# Antibody substitutions against a halobacterial output domain-containing protein

The target is a halobacterial output domain-containing protein from Natrialbaceae.

Target sequence: MAHANELPLVIAERIAEREDLTSIDLHPPLYESIDTDALESLLESSDGAVSVSFTYQGYTVHVDGTGSVRLSDPPTGEPQTKAEA

Starting antibody Fv, with heavy (H:) and light (L:) chains each numbered sequentially: VH: DVQLQESGPSLVKPSQTLSLTCSVTGDSDDSPRRSWIRKFPGNRLEYMGYVSYKGNTIYNPSLKSRISITRDTSKNQYYLDLNSVTTEDTATYYCANTLDGYWGQGTLVTVSA VL: DIVLTQSPATLSVTPGNSVSLSCRASQSVNILLHWYQQKSHESPRLLIKFASSLQSGIPSRFSGSGSGTDFTLSINSVETEDFGMYFCQQSFGLLLTFGGGTKLEIK

Every structure here is a computed model, and every outcome is a prediction rather than a measurement.

## H:S52D, H:Y53D and H:N56D

In the starting antibody, our current lead, H:Ser52 and H:Asn56 hydrogen-bond to target Asp20, and H:Tyr53 to target Asp73. Would three aspartates here hold the target more firmly?

No, far less firmly, by prediction. No reliable pose emerges, but acids facing acids probably repel.

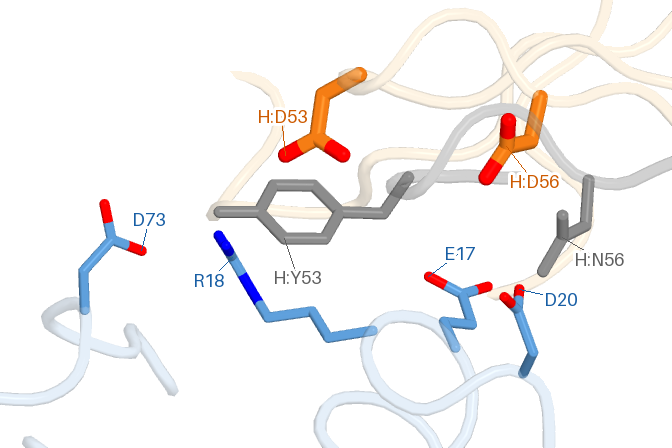
H:Y53D and H:N56D, old side chains gray and new orange, with target Glu17, Arg18, Asp20 and Asp73 in blue. Dashes in these pictures mark polar contacts in a single prediction; the description keeps to bonds found in a majority of the models.

## H:N56L, L:S53G and L:S91V

H:Asn56 bonds to target Asp20, L:Ser53 rests against target Glu6, and L:Ser91 grazes target Glu13. Are these substitutions likely to harm binding?

Yes, they are predicted to be very harmful. The binder cannot be placed confidently. Leucine's side chain cannot hydrogen-bond, which may contribute.

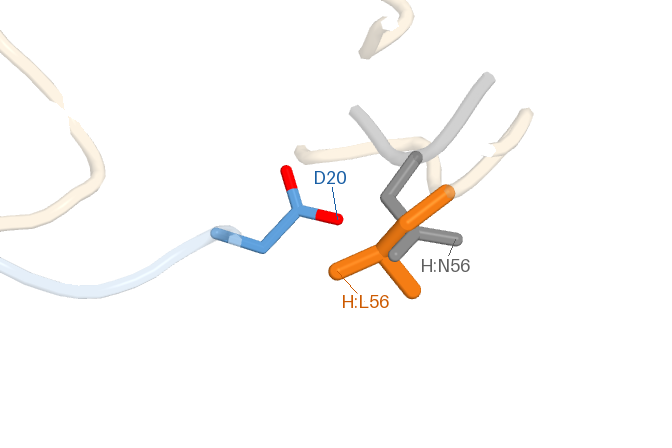
H:N56L with target Asp20.

## H:N56Y, L:F50Y and L:Q55E

H:Asn56 bonds to target Asp20, L:Phe50 lies across target Glu6, Leu9, Val10 and Glu13, and L:Gln55 has no lasting contact. True or false: this design would outperform the current lead.

False, it is predicted to underperform. Its pose is uncertain, though another acid may suit this acidic target poorly.

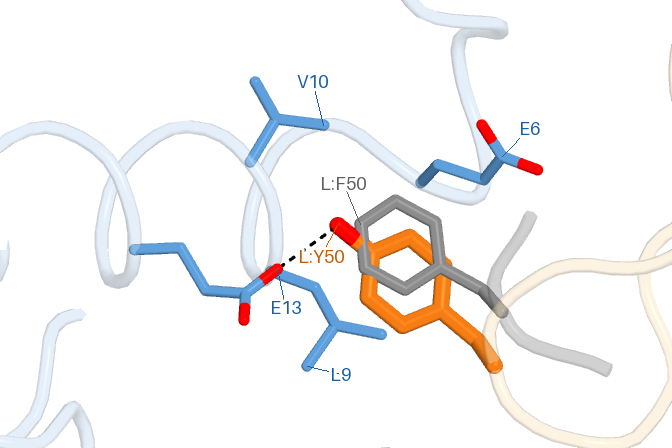
L:F50Y with target Glu6, Leu9, Val10 and Glu13.

## L:L54D

The backbone of L:Leu54 hydrogen-bonds to target His3. Does aspartate make the binder stickier?

No, it is modelled as about equally sticky and is not kept. L:Asp54 only brushes His3, suggesting that the bond matters little.

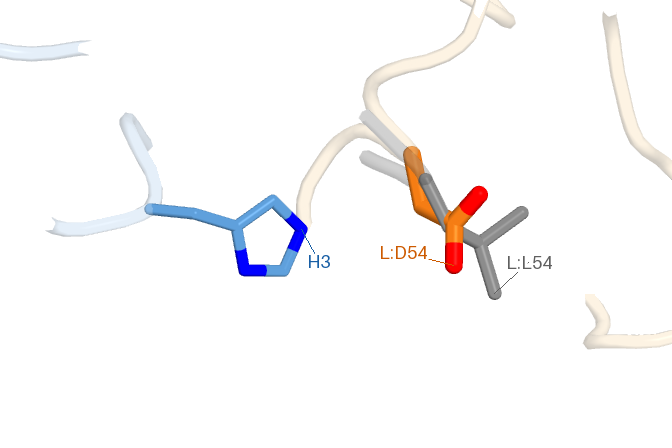
L:L54D with target His3.

## H:L99F

H:Leu99 nestles against target Glu13, Arg14 and Glu17. Does phenylalanine make a better binder?

No, the prediction is a worse one. H:Phe99 touches the same residues, so contacts alone do not explain the loss. A rigid ring may fit this helix less well.

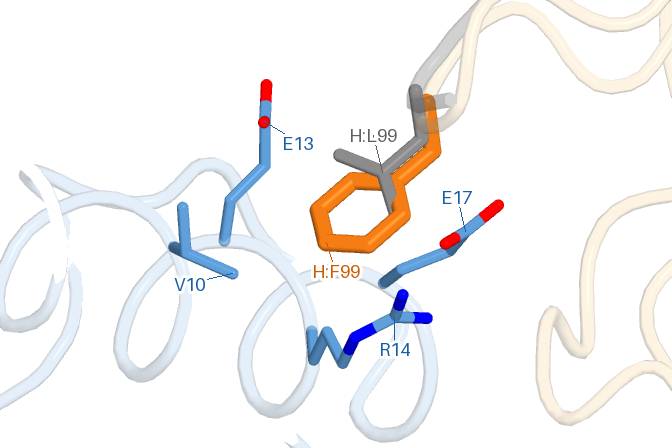
H:L99F with target Val10, Glu13, Arg14 and Glu17.

## H:S31V, H:Y53T and L:Q55M

H:Ser31 grazes target Glu17, H:Tyr53 bonds to target Asp73, and L:Gln55 has no consistent partner. Would these substitutions tighten the hold?

No, the predicted hold is looser. None of the new residues keeps contact with the target, and L:Leu54 loses its bond to target His3. Losing tyrosine's reach is one possible cause.

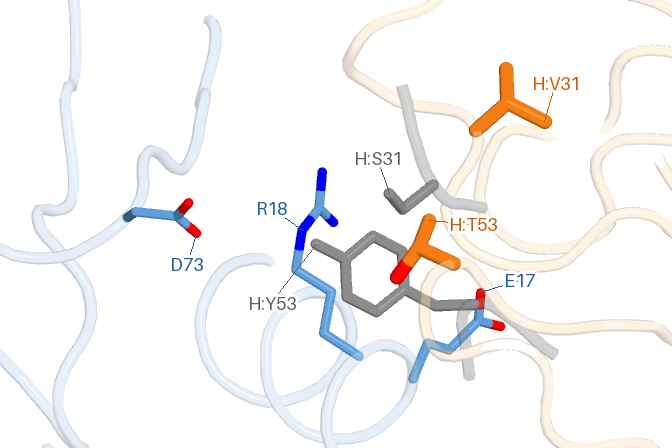
H:Y53T and H:S31V with target Glu17, Arg18 and Asp73.

## H:Y53F, H:K54R and H:D100G

H:Tyr53 bonds to target Asp73, while H:Lys54 and H:Asp100 form salt bridges with target Glu19 and Arg14, respectively. Is replacing them likely to hurt binding?

Yes, the predicted harm is large, and no dependable pose is found. Removing both a hydroxyl and a carboxylate probably costs polar contacts, though the three effects cannot be separated.

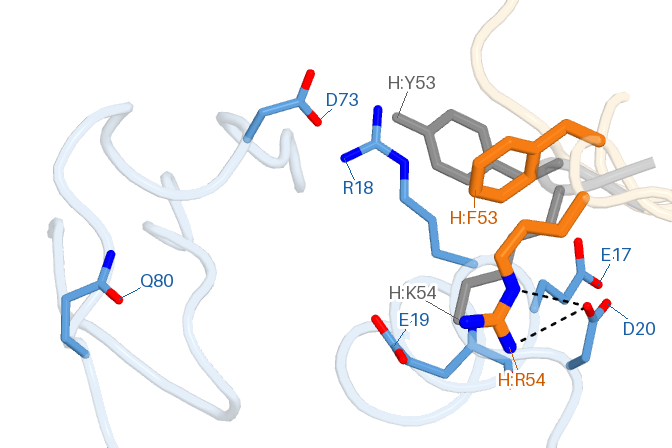
H:K54R and H:Y53F with target residues including Glu19 and Asp73.

## H:S31G, H:P32R and H:R33H

H:Ser31 skims target Glu17, and H:Pro32 and H:Arg33 press against it. H:Arg33 also bonds to the backbone of target Leu21. True or false: this design would beat the current lead.

False, the two roughly tie in prediction, so the lead stays. H:His33 makes backbone hydrogen bonds with Glu17, and H:Arg32 touches both Glu17 and the like-charged target Arg14. H:Asp100 nears target Glu13, while H:Asn56 and H:Leu99 lose some packing. Gains and penalties may cancel.

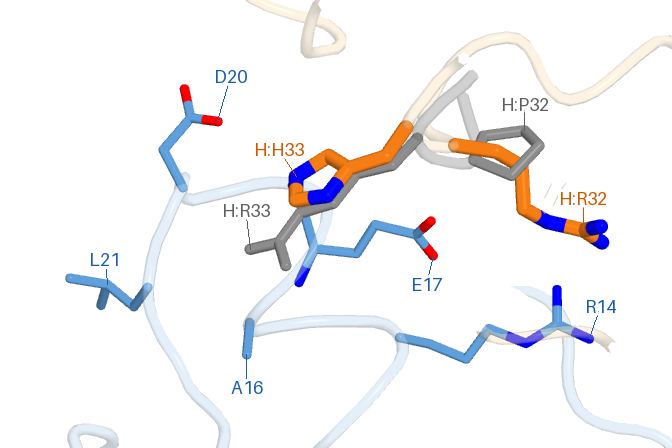
H:R33H and H:P32R with target Arg14, Ala16, Glu17, Asp20 and Leu21.

## L:L32I

L:Leu32 just reaches target Ser23. Does isoleucine make the binder stickier?

No, predicted stickiness is about the same, and leucine stays. Isoleucine makes the same faint contact, so branching seems unimportant here.

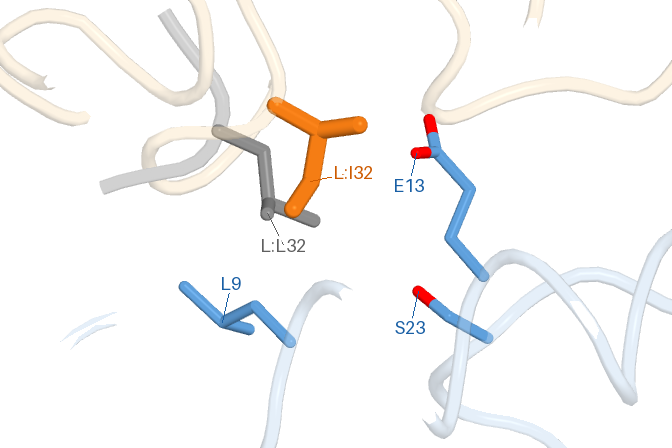
L:L32I with target Leu9, Glu13 and Ser23.

## L:L54I

L:Leu54 bonds through its backbone to target His3. Does isoleucine make a better binder?

No, it is predicted to be much the same and is dropped. L:Ile54 grazes target His3 and Glu6, and H:Asn56 loses its packing against target Asp20. Again, the His3 bond appears dispensable.

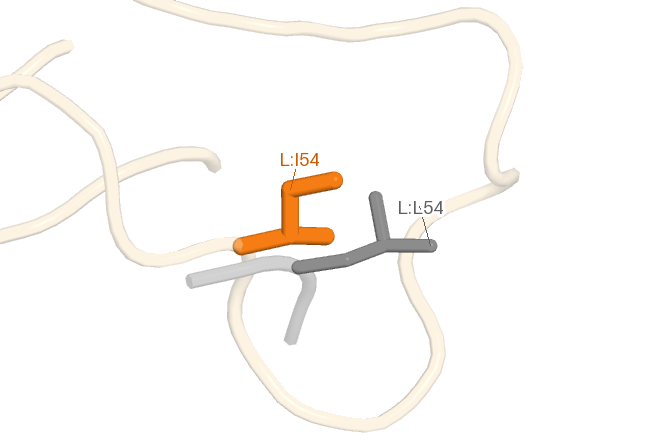
L:L54I, with no target residue near enough to draw.

## L:N30G

L:Asn30 has no stable contact with the target. Would glycine give a firmer hold?

No, the expected hold is about as firm, and asparagine stays. Glycine also finds no partner, which probably explains the tie.

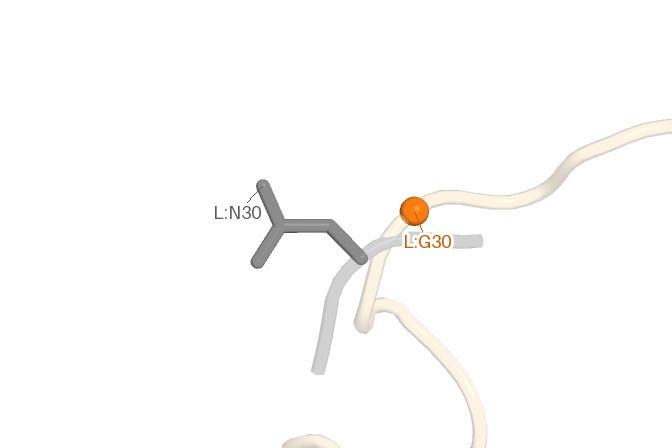
L:N30G, with no target residue close enough to show.

## H:P32V

H:Pro32, in the first heavy-chain binding loop, sits against target Glu17. Is valine likely to harm binding?

No, it is predicted to help, and this design becomes the current lead. H:Val32 only brushes target Arg14 and Glu17, but H:Ser31 and H:Tyr53 gain hydrogen bonds to target Arg18, and H:Lys54 settles against target Glu19. Trading proline's ring for a small, uncharged side chain may let nearby residues sit better.

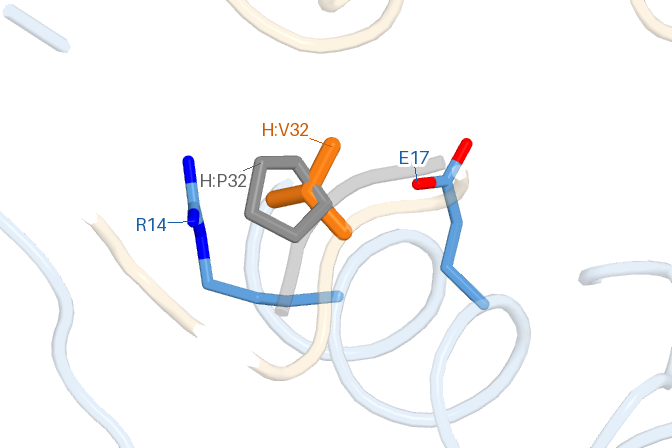
H:P32V with target Arg14 and Glu17.

## L:K49R

The framework residue L:Lys49 forms a salt bridge with target Glu13. True or false: arginine here would outperform the current lead.

True, it is predicted to bind better and takes the lead. L:Arg49 pairs with target Glu6 instead, and L:Gln55 gains a hydrogen bond to Glu6, while H:Arg33 loses one to the backbone of target Ala16. Arginine's longer reach and broad charged group may help organize this polar cluster.

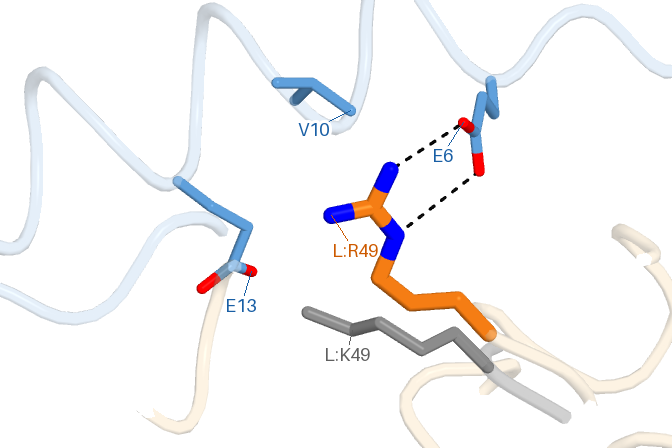
L:K49R with target Glu6, Val10 and Glu13.

## H:S31G, L:N30L and L:F92S

H:Ser31 now touches and hydrogen-bonds to target Arg18. L:Asn30 grazes target Ile24, and L:Phe92 leans on it. Do these substitutions make the binder stickier?

Yes, it is modelled as stickier, and all three enter the current lead. L:Leu30 takes over the hydrophobic contact with Ile24, which L:Ser92 only skims. H:Gly31 and H:Tyr53 lack the earlier hydrogen bonds to Arg18, but H:Asp29 and H:Asp30 gain salt bridges to it. Glycine's flexibility may bring those acids into reach, though no substitution can be credited alone.

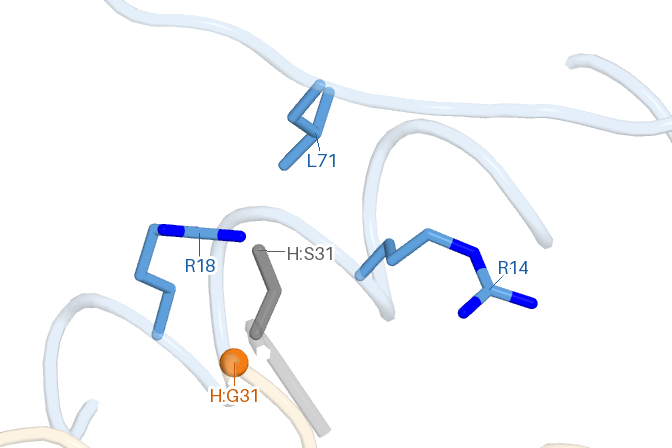
H:S31G with target Arg14, Arg18 and Leu71.

## H:D29E, H:G31L and L:S53E

H:Asp29 forms salt bridges with target Arg14 and Arg18, H:Gly31 lightly touches target Glu17 and Arg18, and L:Ser53 hydrogen-bonds to target Glu6. Does this trio make a better binder?

No, the prediction is a far worse one, and the lead stands. The binder shifts: H:Glu29 scarcely reaches Arg18, H:Leu31 has no lasting contact, and L:Glu53 meets target Ala2. H:Val32 and H:Arg33 gain contacts, but H:Asp30 and L:Arg49 lose their salt bridges. Added bulk in the loop and repulsion from Glu6 are plausible causes.

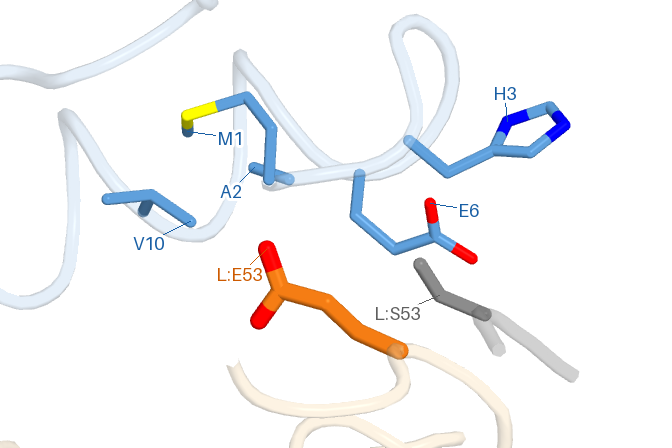
L:S53E with target Met1, Ala2, His3, Glu6 and Val10.

## The resulting antibody

The best design carries H:S31G, H:P32V, L:N30L, L:K49R and L:F92S. It is predicted to bind far better than the start, with moderate confidence in its modelled interface.

Final sequence: VH: DVQLQESGPSLVKPSQTLSLTCSVTGDSDDGVRRSWIRKFPGNRLEYMGYVSYKGNTIYNPSLKSRISITRDTSKNQYYLDLNSVTTEDTATYYCANTLDGYWGQGTLVTVSA VL: DIVLTQSPATLSVTPGNSVSLSCRASQSVLILLHWYQQKSHESPRLLIRFASSLQSGIPSRFSGSGSGTDFTLSINSVETEDFGMYFCQQSSGLLLTFGGGTKLEIK

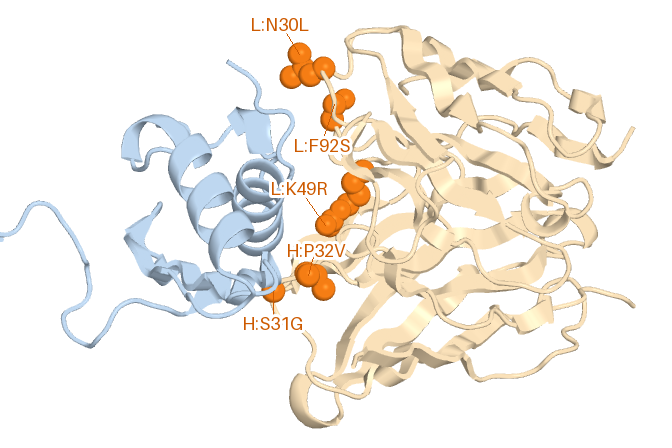
The final complex, target pale blue and binder pale orange, with side chains that differ from the start as orange spheres.

## What this target wants

The predictions favor matched charges: aspartates at H:29, H:30 and H:100 for target Arg14 and Arg18, lysine at H:54 for target Glu19, and arginine at L:49 for target Glu6. Neutral hydrogen-bond donors complete the pattern, with H:Ser52 and H:Asn56 at target Asp20, and L:Ser53 and L:Gln55 at Glu6.

For packing, they favor H:Leu99, H:Arg33 and L:Phe50 along the target helix from Glu6 to Glu17, H:Tyr53 against target Arg18, and a hydrophobic partner such as L:Leu30 for target Ile24. Valine at H:32, and perhaps glycine at H:31, seem to help by positioning their neighbours.

The predictions argue against phenylalanine at H:99. Less certainly, since these changes came in combinations, they also disfavor acids facing target Asp20 or Glu6, bulky residues at H:31, and replacing H:Tyr53, H:Asn56 or H:Asp100.